# Side-chain substitutions in a minibinder against a DUF1850 protein

The surface covered by the binder consisted mainly of β-strands, with adjoining loops and part of a helix, on a DUF1850 domain-containing protein from Pseudomonadota. All structures and binding outcomes described here were predicted computationally, not measured.

Target sequence: MIWKRGRALLPALSLCLSLGDFGSHAFAEGTGGTSPSVAGNHAWLEVHDDDQRRIVSLPMSAGQSWCLVWNHSVEGFPVHDCYRNRAGHMVLERSHQPDYAAGLGPVLGRGEARSDGAGGYWIENIDEPVADNRYLLRVGSPKVNHRLVKGDILISLSELAAGERVQISLRVERESSQ

Starting 64-residue minibinder: MLTITISFLKSVLEEYDLEEGVPKKVNFEGGSIRQAYIKKDDKGRYYLVFADKDGNEVAEYLIQ

The two are predicted to dock like this:
């Protein structure tokens, strides 16, 4: 069972790269190749085991999202922590927690809690950047069933790496200037 | 939704006789995956690669 590890995120310098130009000509859709229109267009979500082997890799282009899902130790509630590649940065955006966690309120000031009407709460608009685009996870047993969900694909980390400490990271490839 | 478990990965490896760099056509319900093949990296590690109908990678899994 893992809750978010306490790390005081320093306000990351916003990567406010001046795009310089917001013209629609930054898109080249329909040419047979995808032109980069946002930072992080060529990006991958990777999972590395304790021996630094890459055991899972998923495309995770700018604007795409995934959730880490696991069964809470009490009553097995499926907790969701959902992230997005925002312009090359891993950002925790929303979390789904059981009602008994919501009795504590939105402690630490990020996000807006909203009941799902069925025993849980979504905390939305968390919008917390993950330092260095990576975090560590001790992968739980098959009963905890840590799993990555992207779109219609579900990957059970607990089946692949139960008990191991893995690094989950967003790797952004930059187009070569040459 | 396609749920990718260890048993699913093993069944794919058993059924399709995959080879390095040789995409085989597959058709799994509930997703965009239409090709599978083996990739080897420069450290001698093997990966099962799933791709869509156009050959774009969808996911990679370390298998050895």
């Amino acid at each position: 069972m893992i809750w978010k590890r306490g790390r005081a995120l320093l306000p990351a310098l916003s990567l406010c790269l001046s795009l310089g130009d917001f013209g629609s000509h930054a898109f080249a859709e329909g040419t047979g190749g995808t032109s980069p229109s946002v930072a992080g267009n060529h990006a991958w979500l990777e999972v590395h085991d304790d021996d630094q082997r890459r055991i899972v890799s998923l495309p995770m282009s700018a604007g795409q999202s995934w959730c880490l899902v696991w069964n809470h130790s009490v009553e097995g509630f499926p907790v969701h922590d959902c992230y997005r590649n925002r312009a090359g940065h891993m950002v925790l955006e929303r979390s789904h927690q059981p009602d008994y966690a919501a009795g504590l309120g939105p402690v630490l000031g990020r996000g807006e809690a909203r009941s799902d009407g069925a025993g849980g709460y979504w905390i939305e608009n968390i919008d917390e950047p993950v330092a260095d685009n990576r975090y560590l996870l001790r992968v739980g047993s098959p009963k905890v069933n840590h799993r990555l969900v992207k779109g219609d694909i579900l990957i059970s980390l607990s089946e692949l790496a139960a008990g191991e400490r893995v690094q989950i990271s967003l790797r952004v490839e930059r187009e070569s200037s040459q | 939704m396609l749920t990718i478990t260890i048993s699913f990965l093993k069944s794919v490896l058993e059924e399709y006789d995959l080879e390095e760099g040789v995409p085989k056509k597959v058709n799994f319900e509930g997703g965009s995956i239409r090709q599978a093949y083996i990739k080897k990296d420069d450290k001698g590690r093997y990966y099962l690669v799933f791709a869509d109908k156009d050959g774009n990678e969808v996911a990679e899994y370390l298998i050895q």

The binder's first strand formed backbone hydrogen bonds with target D152 and L154, and its fourth strand with target I55 and S57. Each mutant was made from the incumbent, the best design so far, and compared with it. Substitutions were carried forward only when a mutant became the incumbent.

(1) The first mutant combined I to K at position 6, G to S at 31 and V to I at 58. Helix residue I6 had contacted target E159 and L160, while G31 had grazed target D152, and V58 target L58, P59 and I153. Predicted binding was much stronger, and this became the incumbent. In a shifted pose, K6 lay against target L160, and binder I58 and I33 against target I153. Better burial of I153 may have helped, although no substitution was isolated.

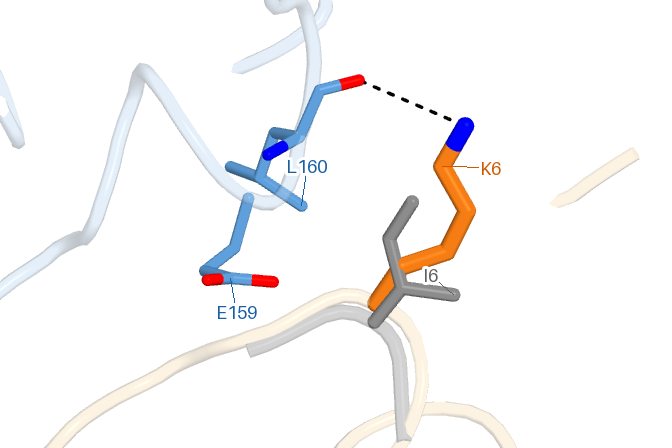
I to K at position 6 near target E159 and L160, with the old side chain gray, the new one orange and target residues blue. Here and below, any dashes link polar atoms that lie close in one sampled model; the text goes by what most predictions agree on, which may be fewer bonds.

(2) Y to E at position 16 accompanied Y to F at 47 and E to P at 60. Y16 had lacked steady contact, Y47 had brushed target R54, and E60 had paired with the backbone of target S57. The modelled interaction became far weaker, and the binder could not be placed reliably. Proline, which has no amide hydrogen, may have disrupted the strand pairing.

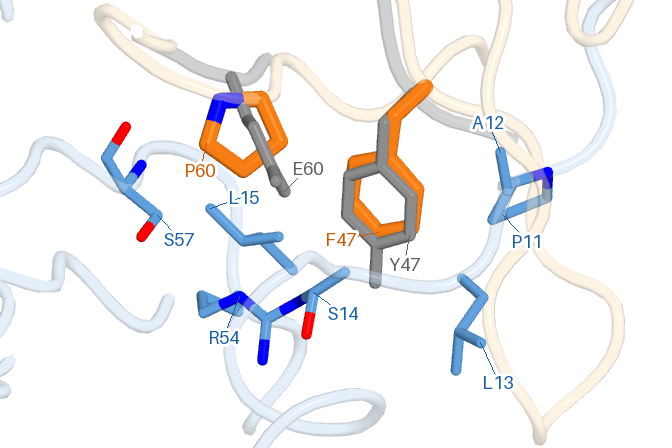
E to P at position 60 and Y to F at 47, overlaid on the earlier pose, with target residues including R54 and S57.

(3) The substitutions were I to V at position 38, L to Y at 62 and I to L at 63. Only L62, on the fourth strand, had steadily engaged the target, at R53 and I55. Predicted binding was greatly reduced. Y62 kept the backbone pairing and hydrogen-bonded to target R54, but the pose shifted, perhaps because the ring fitted poorly in leucine's place.

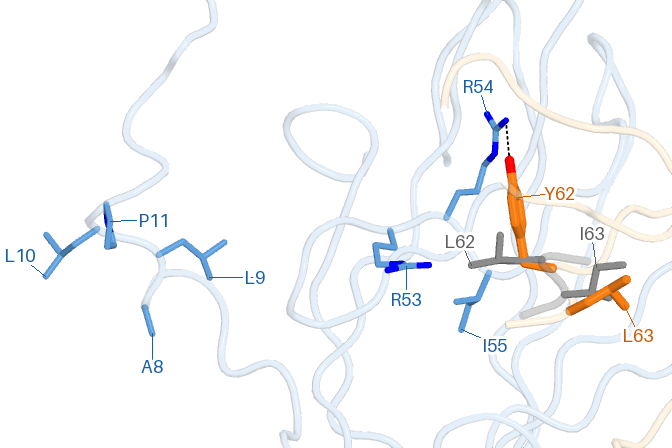
L to Y at position 62 and I to L at 63, with target residues including R53, R54 and I55.

(4) E to I at position 57 altered a loop residue that had only skimmed target P59. Predicted binding improved, making this the incumbent. I57 rested against target W44, and the shifted binder gained hydrogen bonds from Y47 to target R54 and from E60 to target S57. Removing a charge beside a nonpolar patch may have mattered as much as the new packing.

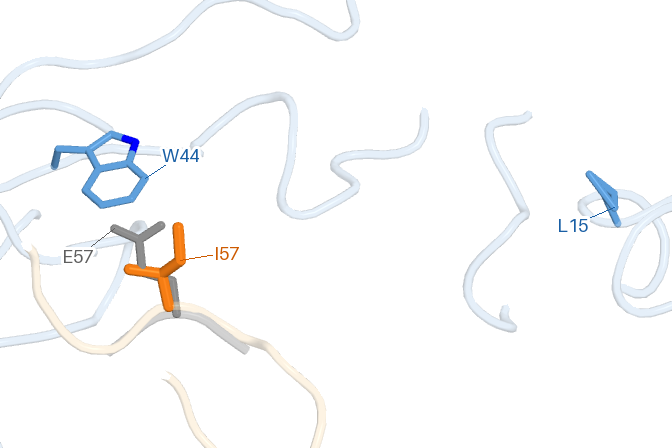
E to I at position 57, with target L15 and W44.

(5) I to Y at position 4 was joined by I to F at 57 and L to F at 62. The original side chains had met target I155, W44 and the R53/I55 pair, respectively. Predicted binding was far weaker, and no dependable placement emerged. Three aromatic rings plausibly crowded the interface, though their effects could not be separated.

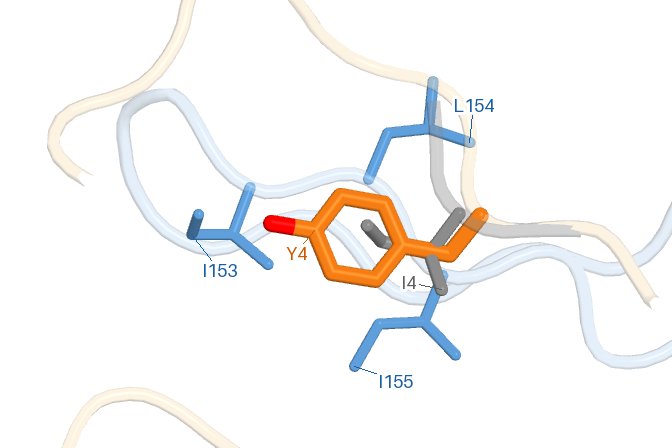
I to Y at position 4, with target I153, L154 and I155.

(6) S to D at position 32 replaced a loop residue whose backbone had hydrogen-bonded to target D152. Predicted binding was essentially unchanged, and the incumbent stayed. D32 made no steady contact, suggesting that this bond contributed little.

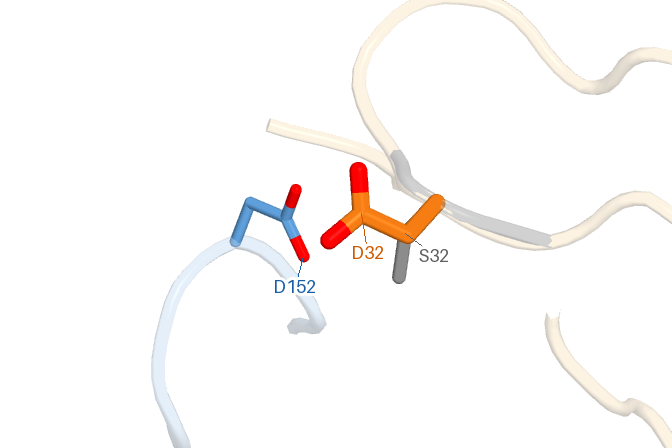
S to D at position 32, with target D152.

(7) This mutant carried I to F at position 4, K to L at 6 and E to G at 60. I4 had paired with target L154 and S156, K6 had touched target L160, and E60 had formed a salt bridge with target R54 and hydrogen bonds with S57. The modelled interaction weakened sharply, leaving the pose uncertain. Flexible glycine and bulky phenylalanine may each have unsettled a pairing strand.

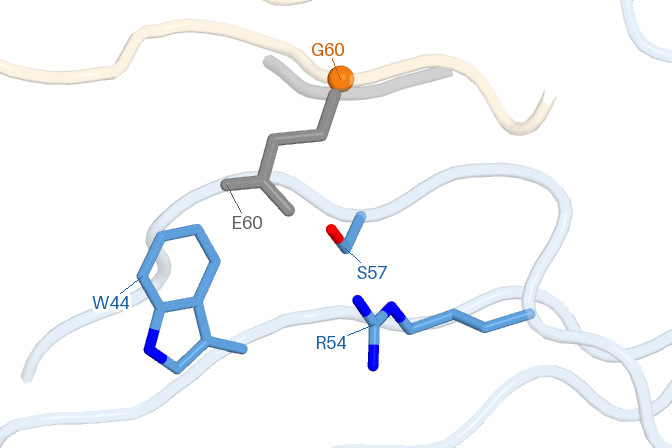
E to G at position 60, overlaid on the earlier pose, with target W44, R54 and S57.

(8) L to V at position 2 came with Y to F at 47 and I to Y at 58. L2 and I58 had both contacted target I153, and Y47 had hydrogen-bonded to the backbone of target R54. A large reduction in predicted binding followed. The pose moved and F47 lost that bond, although the I153 contacts persisted. Reshaping two side chains around I153 may have spoiled the fit.

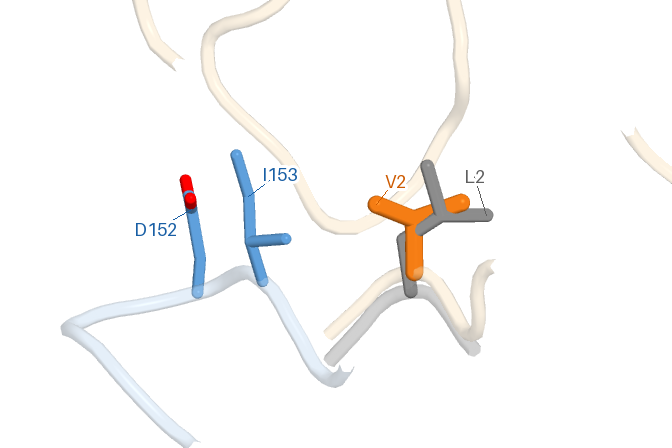
L to V at position 2, with target D152 and I153.

(9) M to H at position 1 changed the binder's terminus, which had lain against target V149, D152 and L154. Predicted binding stayed about level. H1 retained only D152, and binder L2 lost target I153, so this terminal packing appeared dispensable.

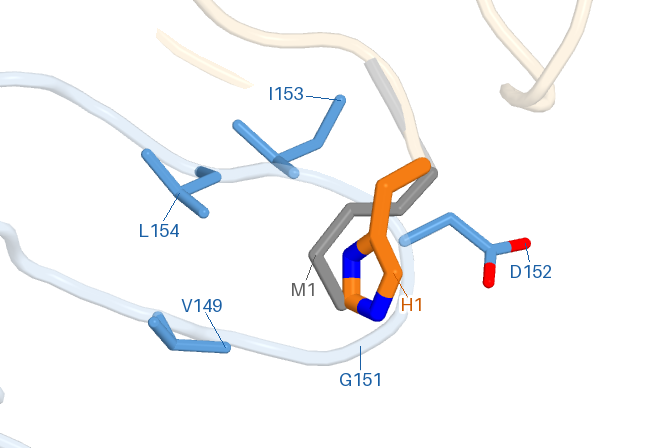
M to H at position 1, with target residues including V149, D152 and L154.

(10) G to F at position 30 enlarged a loop residue in marginal contact with target D152. Predicted binding was weaker. F30 gained no contact, and binder Y47 lost its hydrogen bond to target R54. The loop may have needed glycine's conformational freedom.

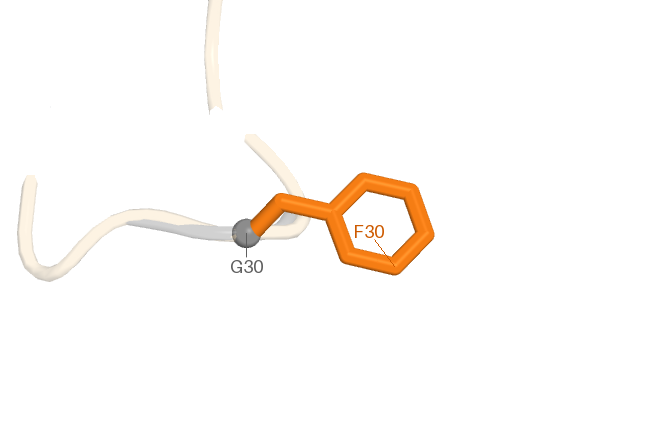
G to F at position 30, with no target residue near enough to be drawn.

(11) The fourth strand received A to D at position 59, Y to F at 61 and L to V at 62. A59 had grazed target S57 and L58, Y61 had contacted target V56 and I155, and L62 target R53 and I55. The modelled interaction got much weaker. F61 and V62 kept their partners in a shifted pose, while D59 approached target I153 and I155. A carboxylate beside these nonpolar residues, or the shorter valine, could have been responsible.

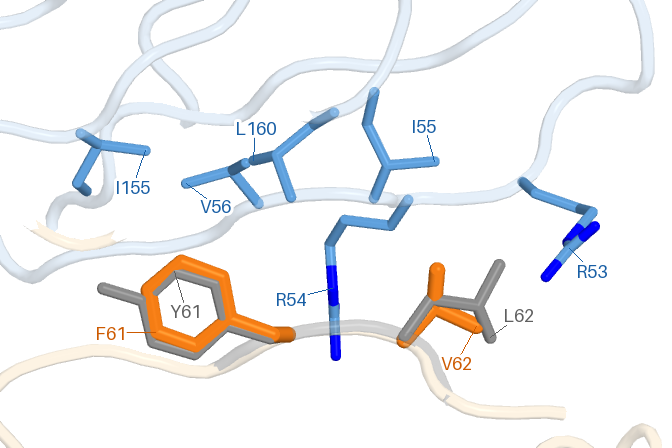
L to V at position 62 and Y to F at 61, with target residues including R53, I55, V56 and I155.

(12) Y to F at position 61 was made alone, at the ring facing target V56 and I155. Predicted binding was stronger, and the mutant became the incumbent. F61 kept both contacts, and binder M1 reached target I153. This nonpolar patch probably suited a ring without a hydroxyl, which pointed to the other substitutions as the problem in mutant 11.

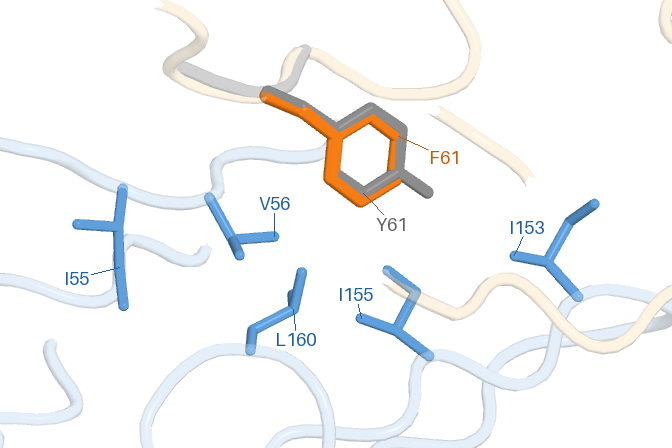
Y to F at position 61, with target residues including V56 and I155.

(13) L to M at position 2 was combined with L to A at 13 and I to F at 63. L2 had contacted target I153, while I63 and, faintly, L13 had touched the target's M1. Predicted binding hardly changed. These contacts disappeared, but M2 preserved the backbone bonds to target D152 and L154, which seemingly mattered more.

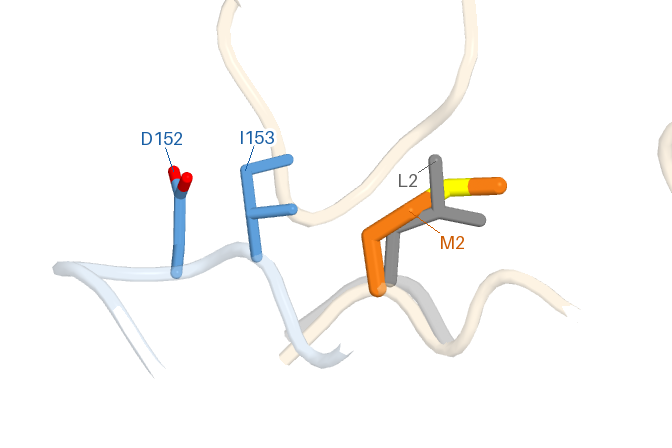
L to M at position 2, with target D152 and I153.

(14) K to E at position 6 reversed the charge of the helix residue lying against target L160. The modelled interaction remained comparable. E6 only brushed target E159 and L160, implying that a positive charge was not required here.

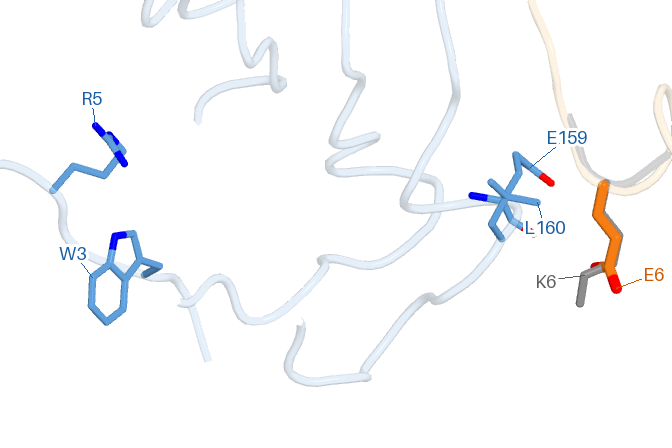
K to E at position 6, with target W3, R5, E159 and L160.

(15) M to G at position 1 accompanied L to I at 9 and I to Q at 57. Binder M1 had covered target D152 to L154, L9 had grazed target L160, and I57 had met target W44. Predicted binding was about the same. The pose shifted, and the W44 contact and most terminal packing were lost, suggesting that uncharged glutamine was an adequate replacement at 57.

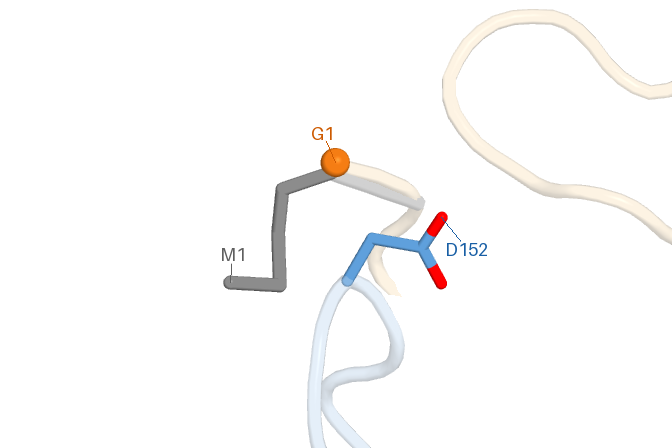
M to G at position 1, with target D152.

(16) I to Y at position 33 came with Y to Q at 47 and I to V at 57. The old residues had rested against target I153, R54 and W44, respectively. Predicted binding was reduced. Q47 hydrogen-bonded to the R54 backbone and V57 retained W44, but Y33 scarcely reached I153, and binder L2 lost its backbone bond to target D152. Loosening around the first strand was a plausible cause.

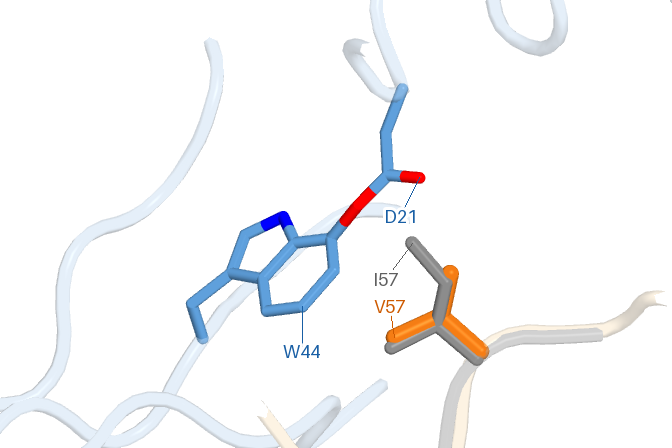
I to V at position 57, with target D21 and W44.

Mutant 12 was the best overall, carrying K6, S31, I57, I58 and F61. Its interface was confidently modelled, and its predicted binding was far stronger than that of the starting design.

Final sequence: MLTITKSFLKSVLEEYDLEEGVPKKVNFEGSSIRQAYIKKDDKGRYYLVFADKDGNIIAEFLIQ

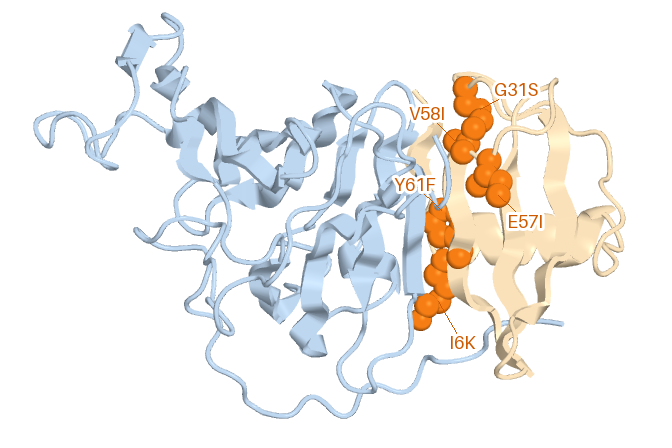
The final complex, with the target pale blue, the binder pale orange and side chains differing from the start as orange spheres.

The predictions favored a binder held by two paired strands, with L2 and I4 bonded to the backbone of target D152, L154 and S156, and E60 and L62 to target S57 and I55. The preferred side chains were isoleucines at 33 and 58 against target I153, phenylalanine at 61 against target V56 and I155, glutamate at 60 and tyrosine at 47 beside target R54, leucine at 62, and an uncharged residue at 57. Binder positions 1, 6 and 32 tolerated change. The predictions disfavored phenylalanine at 30 and, on the less certain evidence of combined substitutions, aromatic rings at 4, 33, 58 and 62, aspartate at 59, and proline or glycine at 60.